User: The target is tRNA threonylcarbamoyladenosine biosynthesis protein TsaE from a Bacteroidota bacterium.

Target sequence: MVFKVVDLEQSFPLMMDYLLSQDQQKNIYLLKGDLGSGKTTFVKEFVQYLGGEGVHVDSPTFSIVNTYDFTGKIIHHFDLYRLESLEEIEDIGFMEYIDSGNTCFIEWPEKIAEFLPIERVVHIGITVSLNECREYSFS

Starting nanobody, numbered sequentially along its chain: QVQLQESGGGLVQAGGSLRLSCAVSGIIFSDVNVYWYRQAPGKQRELVAIISKGGLIMYADSAKGRFTISRDNTKNTVYLQMDNLKPEDTAVYYCNAVRKGTFYWGQGTQVTVSS

Co-folded model of the target and the binder:
Amino acid sequence: MVFKVVDLEQSFPLMMDYLLSQDQQKNIYLLKGDLGSGKTTFVKEFVQYLGGEGVHVDSPTFSIVNTYDFTGKIIHHFDLYRLESLEEIEDIGFMEYIDSGNTCFIEWPEKIAEFLPIERVVHIGITVSLNECREYSFS
Amino acid sequence: QVQLQESGGGLVQAGGSLRLSCAVSGIIFSDVNVYWYRQAPGKQRELVAIISKGGLIMYADSAKGRFTISRDNTKNTVYLQMDNLKPEDTAVYYCNAVRKGTFYWGQGTQVTVSS
């Protein structure tokens, strides 16, 4: 499914409804896109949509993982850009977060995507074009 | 209680047309986003078209140029006009209304396109 978005404020609720209407097992979101494409913004909008208004969502580039706990929900937000090997990813306890069954957002997932349970995974691609248009692909 | 009732499905020859309706009651219609989904036997449910409460319209690639979504706020109804139907459009079609993160589903209407 591909969404071509000109007005992000109007389109985010529709994309969120689309994602939340899918199989309940689908709760690992692999975010792919260039730096500045809007990966962290997507996580922020998702958290706000679920009732996390006031939850501080920032890029986990330096912390590697941020956990958001609000309204009875737990979300783990990863940025794996700075990790160079599977061993480094395992050292942060990555699979323990996955095995928790909680919702996970993973920025820069390329090194670990093939090791994740396919029945839980949604691939989210974000590309930016002229005039602040974004294209969101879900697969 | 909130109720969504699809109608307008049926059997049609390839190249034909159908108009589906989704009548919404028990909720403020002007405050809902409405989605058409379809599900063919043995396949996952897929999005077909969206019409937001603000009138924003989006189509899946499979629907572009053939299907038209519209809404009539005076009749609390969303329509899906389906033209140039193909056998691969055969599915149960569901409407979905969403208000403030709450999802309401219809029972579905069968569309069958014969070759």
């Amino acid at each position: 499914m591909v969404f071509k978005v000109v007005d992000l404020e109007q389109s985010f609720p529709l994309m969120m409804d689309y994602l939340l209407s899918q199989d309940q097992q689908k709760n690992i979101y692999l975010l792919k896109g260039d730096l500045g494409s809007g990966k962290t913004t997507f996580v922020k909008e998702f958290v706000q949509y679920l009732g996390g208004e006031g939850v501080h969502v920032d890029s986990p580039t330096f912390s590697i993982v941020n956990t958001y706990d609000f309204t009875g929900k737990i979300i783990h937000h990863f940025d794996l850009y700075r990790l160079e090997s599977l061993e480094e990813i395992e050292d942060i306890g990555f699979m323990e977060y996955i095995d928790s069954g909680n919702t996970c957002f993973i920025e820069w997932p390329e090194k670990i995507a093939e090791f994740l349970p396919i029945e839980r995974v949604v691939h989210i691609g974000i590309t930016v074009s002229l005039n602040e248009c974004r294209e969101y692909s879900f697969s | 209680q909130v109720q969504l009732q699809e109608s307008g499905g049926g059997l049609v020859q390839a190249g034909g047309s159908l108009r589906l309706s989704c009548a919404v009651s028990g909720i403020i219609f002007s405050d809902v986003n409405v989605y058409w989904y379809r599900q063919a036997p043995g396949k996952q449910r897929e999005l077909v078209a969206i019409i937001s409460k603000g009138g924003l319209i989006m189509y899946a690639d499979s629907a572009k140029g053939r299907f038209t979504i519209s809404r009539d706020n005076t009749k609390n109804t969303v329509y899906l006009q389906m033209d140039n139907l193909k056998p691969e459009d055969t599915a149960v079609y569901y409407c979905n209304a969403v208000r403030k993160g709450t999802f309401y589903w219809g029972q579905g209407t069968q569309v069958t396109v014969s070759s």

Advisor: All structures and binding effects here are computed, and none has been tested experimentally.

User: The first round changes the binder by Met58Asp, in CDR2, where methionine rests against target Phe3. True or false: this variant and the starting design are predicted to bind about equally?

Advisor: False; the variant is predicted to bind worse, so the starting design remains the incumbent. No reliable pose emerges, probably because a charged carboxylate is a poor partner for an aromatic face.

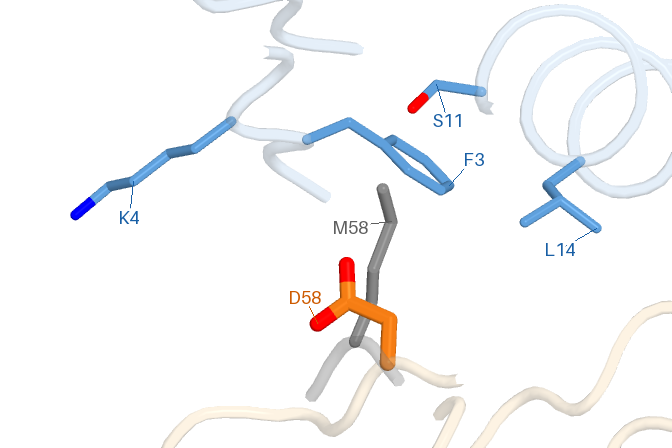
Met58Asp, with the old side chain gray, the new one orange, and target Phe3, Lys4, Ser11 and Leu14 blue. Each close-up shows one of several predicted models, with close polar atoms joined by dashes; the description keeps to bonds found in a majority of the models.

User: How does Gly54Asn affect recognition? This CDR2 glycine has no consistent contact with the target.

Advisor: Predicted recognition improves, and the variant becomes the incumbent. Asparagine makes no consistent contact either, so the contacts do not explain the gain.

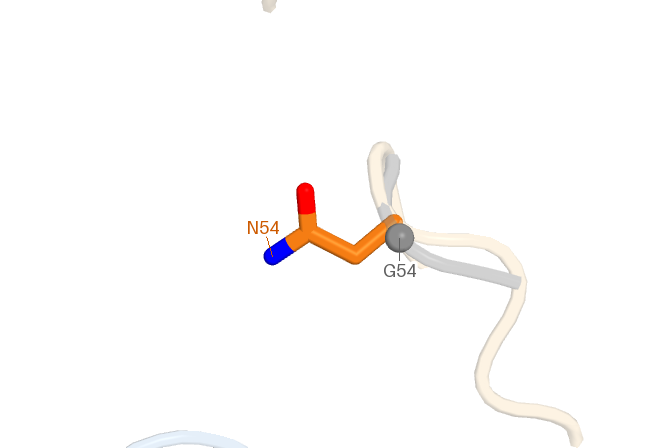
Gly54Asn, with no target residue near enough to draw.

User: What is the expected effect of Ile50Leu? This CDR2 isoleucine sits against target Phe3 and Leu14.

Advisor: Essentially none is expected, and the incumbent keeps isoleucine. Leucine retains the contact with target Phe3 but loses Leu14. Its matching size and hydrophobicity may make it an adequate substitute.

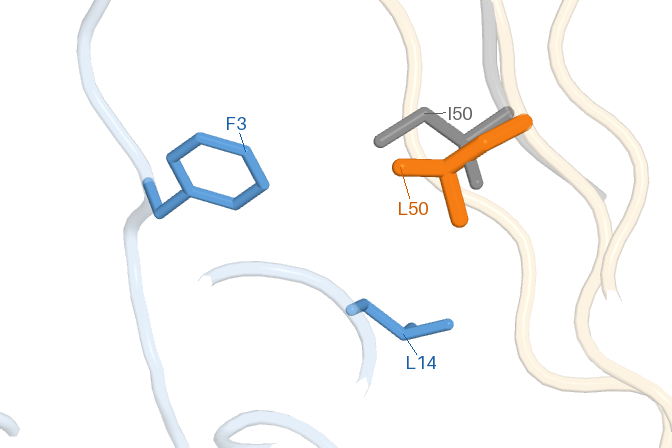
Ile50Leu beside target Phe3 and Leu14.

User: Is Ile50Val, at that same contact with target Phe3 and Leu14, predicted to strengthen or weaken binding?

Advisor: It is predicted to weaken it greatly, so isoleucine stays. The variant cannot be placed with confidence. Valine is one carbon smaller and may leave the hydrophobic contact underfilled.

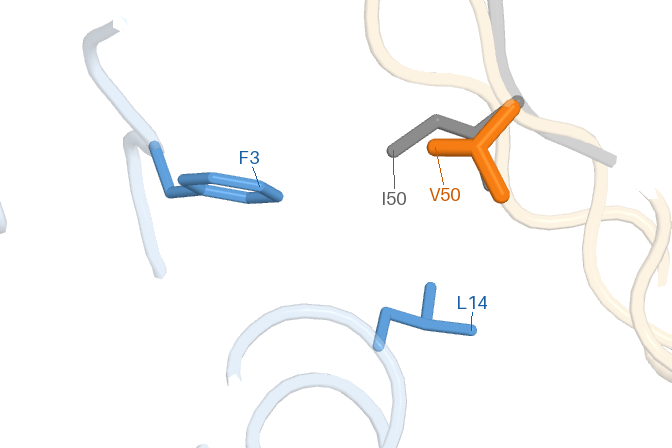
Ile50Val beside target Phe3 and Leu14.

User: Phe103Ala removes a CDR3 ring lying against target Asp17, Leu20 and Ser21. True or false: variant and incumbent bind about equally?

Advisor: False; predicted binding is far worse, and the change is dropped. There is no dependable pose, plausibly because a methyl group cannot cover the stretch of target helix that the ring does.

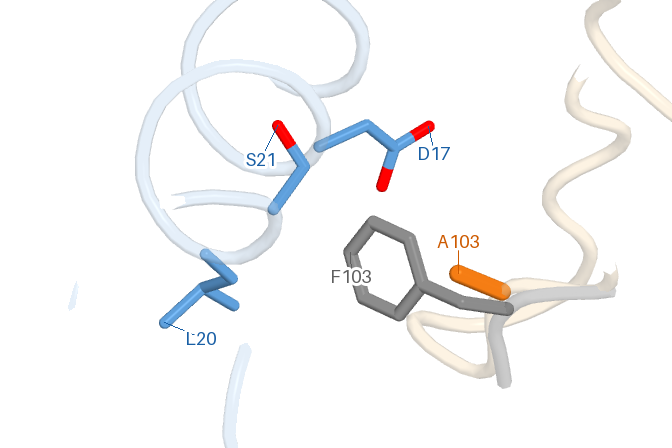
Phe103Ala laid onto the earlier design's pose, with target Asp17, Leu20 and Ser21.

User: What do Tyr35Phe and Gly101Glu together do to recognition? The CDR1 tyrosine touches and hydrogen-bonds to target Asp17, while the CDR3 glycine grazes target Tyr49.

Advisor: Predicted recognition suffers badly, and neither change is kept. The binding pose becomes uncertain. Losing the hydroxyl removes a hydrogen-bonding group, and glutamate might be repelled by target Asp17, but this round cannot separate the two effects.

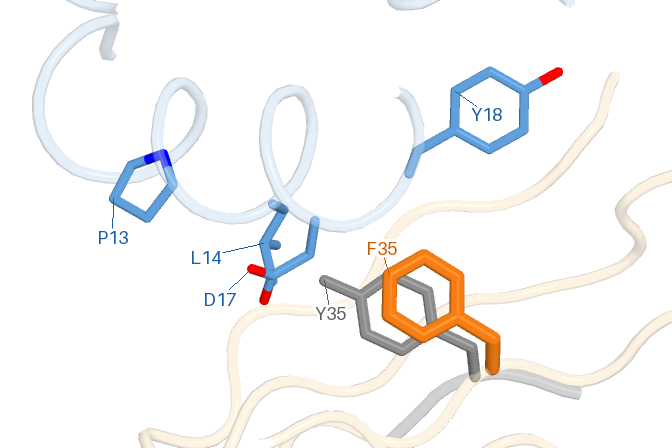
Tyr35Phe with target Pro13, Leu14, Asp17 and Tyr18.

User: What should I expect from Met58Phe, replacing the methionine that rests on target Phe3?

Advisor: It is expected to enhance binding, and it joins Asn54 in the incumbent. The ring reaches both Phe3 and Leu14 of the target, suggesting that it fills this hydrophobic patch between strand and helix more fully.

Other contacts shift too. Binder Tyr35 leaves target Asp17, hydrogen-bonds to the backbone of target Leu14 and leans on target Tyr18. Binder Ile50 loses touch with target Leu14.

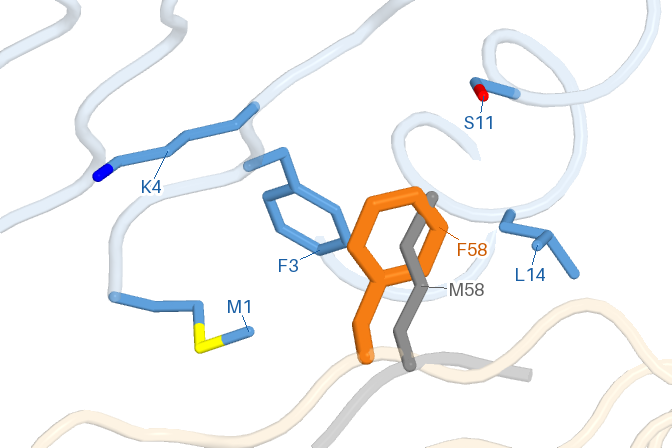
Met58Phe with target Met1, Phe3, Lys4, Ser11 and Leu14.

User: Are Phe58Trp and Gly101Ile together predicted to strengthen or weaken binding? The phenylalanine contacts target Phe3 and Leu14, and the glycine just brushes target Asp17 and Tyr49.

Advisor: They are predicted to weaken it sharply, so the incumbent stands. No convincing pose results. Tryptophan may be too bulky for the patch, or isoleucine may crowd or stiffen CDR3; either change could be responsible.

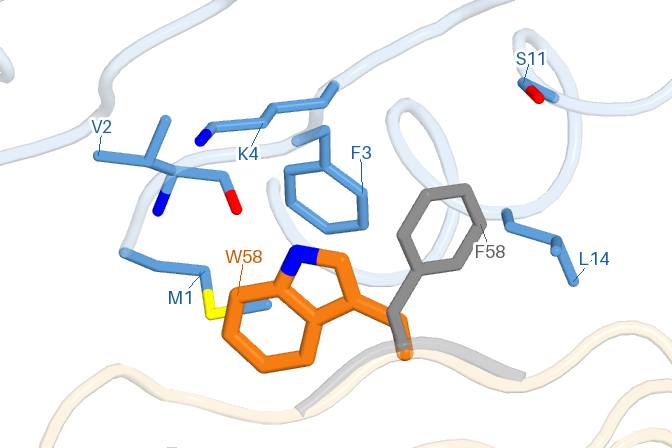
Phe58Trp laid onto the earlier design's pose, with target residues including Phe3, Lys4, Ser11 and Leu14.

User: Ile50Phe replaces an isoleucine that now touches only target Phe3. True or false: binding stays about equal?

Advisor: False; modelled binding is far worse, with no trustworthy pose, and isoleucine stays. With leucine tolerated and both valine and phenylalanine disfavored, this position seems to have a narrow size window.

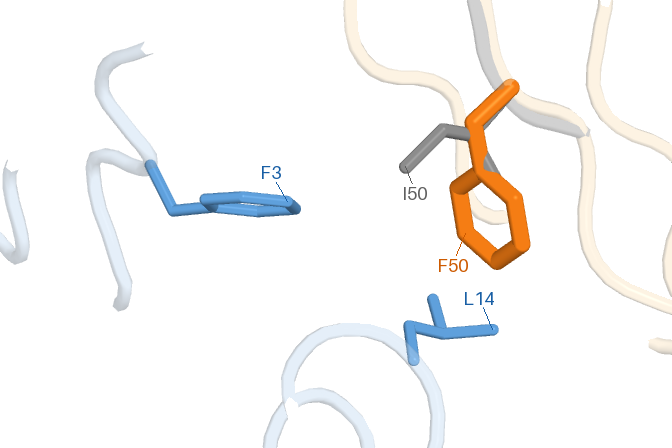
Ile50Phe laid onto the earlier design's pose, with target Phe3 and Leu14.

User: How does recognition respond to Phe58Tyr with Phe103His? Binder Phe58 lies against target Phe3 and Leu14, and binder Phe103 now against target Asp17 and Ser21.

Advisor: Predicted recognition improves, and both changes enter the incumbent. Tyr58 keeps the ring's contacts, also touches target Lys4, and hydrogen-bonds to that residue's backbone and to target Ser11. His103 holds on to target Asp17 but not Ser21, and binder Ile50 regains target Leu14.

The hydroxyl appears to find polar partners at the edge of the hydrophobic patch, while histidine may suit its acidic neighbor. Neither change can be credited alone.

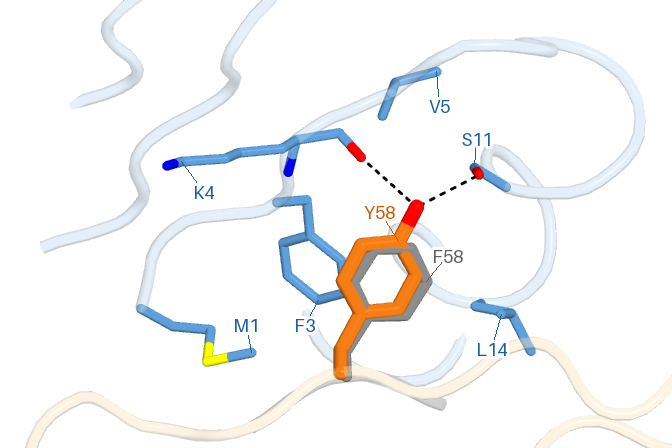
Phe58Tyr with target residues including Phe3, Lys4, Ser11 and Leu14.

User: What is the expected effect of Gly55Leu with Tyr58Phe? The CDR2 glycine has no stable target contact, while the tyrosine touches target Phe3, Lys4 and Leu14 and makes those hydrogen bonds.

Advisor: The pair is expected to diminish binding and is not kept. Leu55 finds no lasting partner. Phe58 retains only target Phe3 and Leu14, and the binder's framework Lys64 comes close to the like-charged target Lys4. This fits a useful role for the hydroxyl, although replacing the flexible glycine may also carry a cost.

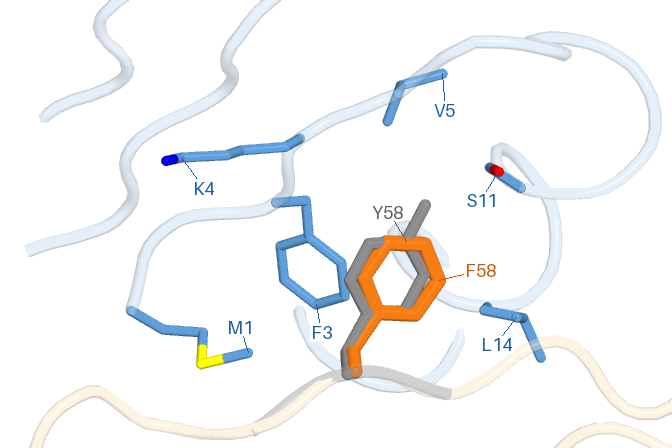
Tyr58Phe with target residues including Phe3, Lys4, Ser11 and Leu14.

User: Are Tyr58Glu and His103Phe predicted to strengthen or weaken binding? The tyrosine engages target Phe3, Lys4, Ser11 and Leu14, and the histidine meets target Asp17.

Advisor: They are predicted to weaken it greatly, leaving the incumbent in place. The variant has no well-defined pose. Glutamate is the likelier cause, since earlier incumbents accommodate Phe103 and aspartate at binder position 58 also fares poorly, but this round does not isolate it.

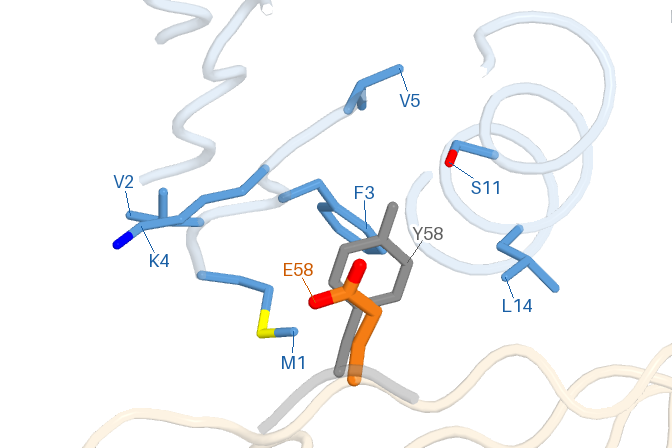
Tyr58Glu with target residues including Phe3, Lys4, Ser11 and Leu14.

User: Ile28Thr alters a CDR1 residue with no regular target contact. True or false: variant and incumbent bind about equally?

Advisor: True, as predicted binding goes, and the incumbent keeps isoleucine. Threonine also forms no regular contact, which probably explains why the added polarity matters little.

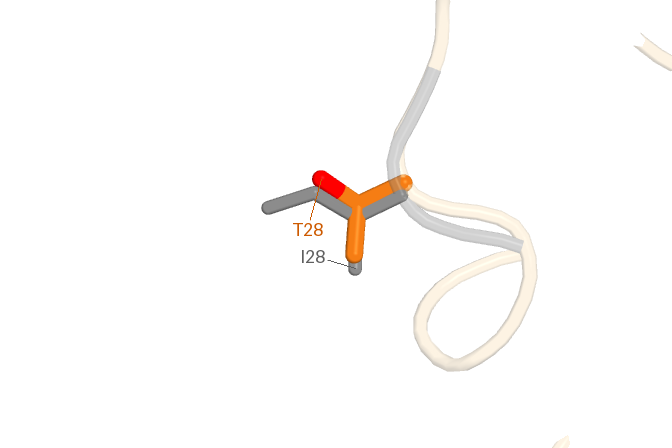
Ile28Thr, with no target residue near enough to draw.

User: How do Lys100Asp and Gly101Gln in CDR3 affect recognition? The lysine has no persistent target contact, and the glycine only skims target Asp17 and Tyr49.

Advisor: Recognition is predicted to improve, and both changes are carried forward. Gln101 lies against target Tyr49 and hydrogen-bonds to its backbone, while Asp100 gains no persistent contact.

A long, neutral amide may suit this site because it can donate a hydrogen bond, unlike the glutamate and isoleucine side chains. However, each of those three arrives with a second change, and the charge reversal at binder position 100 could contribute here.

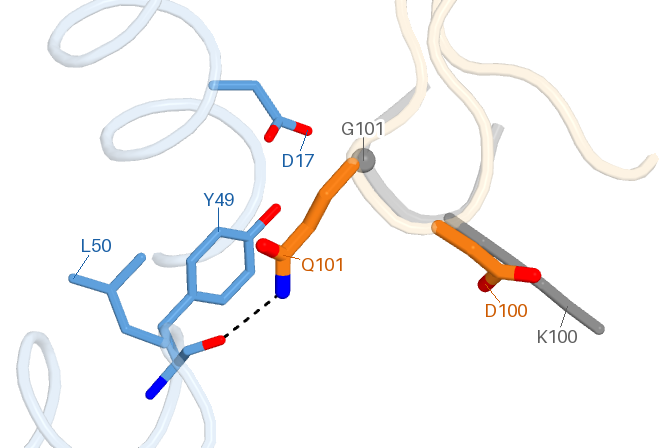
Gly101Gln and Lys100Asp with target Asp17, Tyr49 and Leu50.

User: What is expected from Asn33Val? This CDR1 asparagine rests against target Leu14.

Advisor: It is expected to diminish binding severely, so asparagine stays. No reliable pose is available to show why. Although valine is more hydrophobic, its branching close to the backbone may fit poorly, or the amide may help shape the loop.

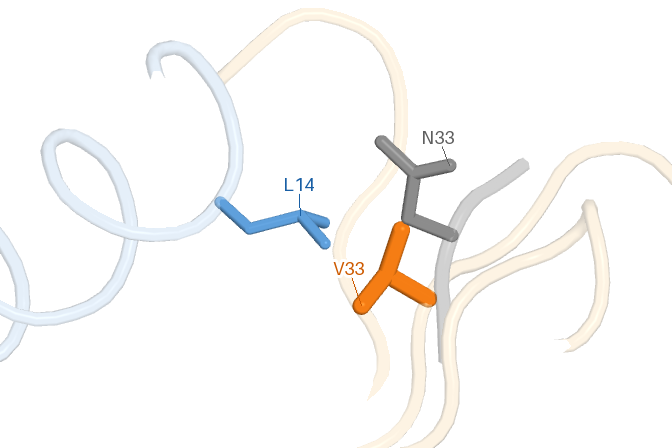
Asn33Val beside target Leu14.

User: Which design is best overall?

Advisor: The incumbent carrying Gly54Asn, Met58Tyr, Lys100Asp, Gly101Gln and Phe103His. It is predicted to bind far better than the start, and its interface is modelled with confidence.

Its sequence: QVQLQESGGGLVQAGGSLRLSCAVSGIIFSDVNVYWYRQAPGKQRELVAIISKNGLIYYADSAKGRFTISRDNTKNTVYLQMDNLKPEDTAVYYCNAVRDQTHYWGQGTQVTVSS

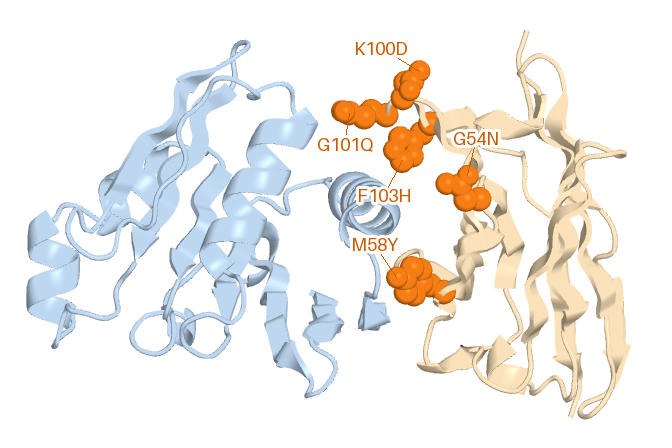
The whole final complex, with the target pale blue, the binder pale orange and side chains that differ from the start as orange spheres.

User: What does this target want from a binder?

Advisor: The predictions favor closely fitted hydrophobic cover over target Phe3 and Leu14, with hydrogen bonds around it. On the binder, that means isoleucine or leucine at 50 and tyrosine at 58, which also reaches target Ser11 and the Lys4 backbone.

Along the target helix bearing Leu14, Asp17 and Tyr18, they favor keeping binder Asn33, Tyr35 and a ring at 103, histidine in the best design. Binder Gln101 extends the interface to target Tyr49. Support for Tyr35, Tyr58, Asp100, Gln101 and His103 comes from paired changes, while Asn54 helps alone for no evident reason.

Other binder residues contribute contacts but are never varied: Ser52, Leu56 and Val98 line the same helix, framework Leu47 meets target Met1 and Tyr18, and framework Tyr37 and Arg45 hydrogen-bond to target Ser21.

The predictions argue against an acid at binder position 58, valine or phenylalanine at 50, alanine at 103 and valine at 33. They also disfavor Tyr35Phe with Gly101Glu, Phe58Trp with Gly101Ile, and Gly55Leu with Tyr58Phe, without settling which member of each pair is responsible.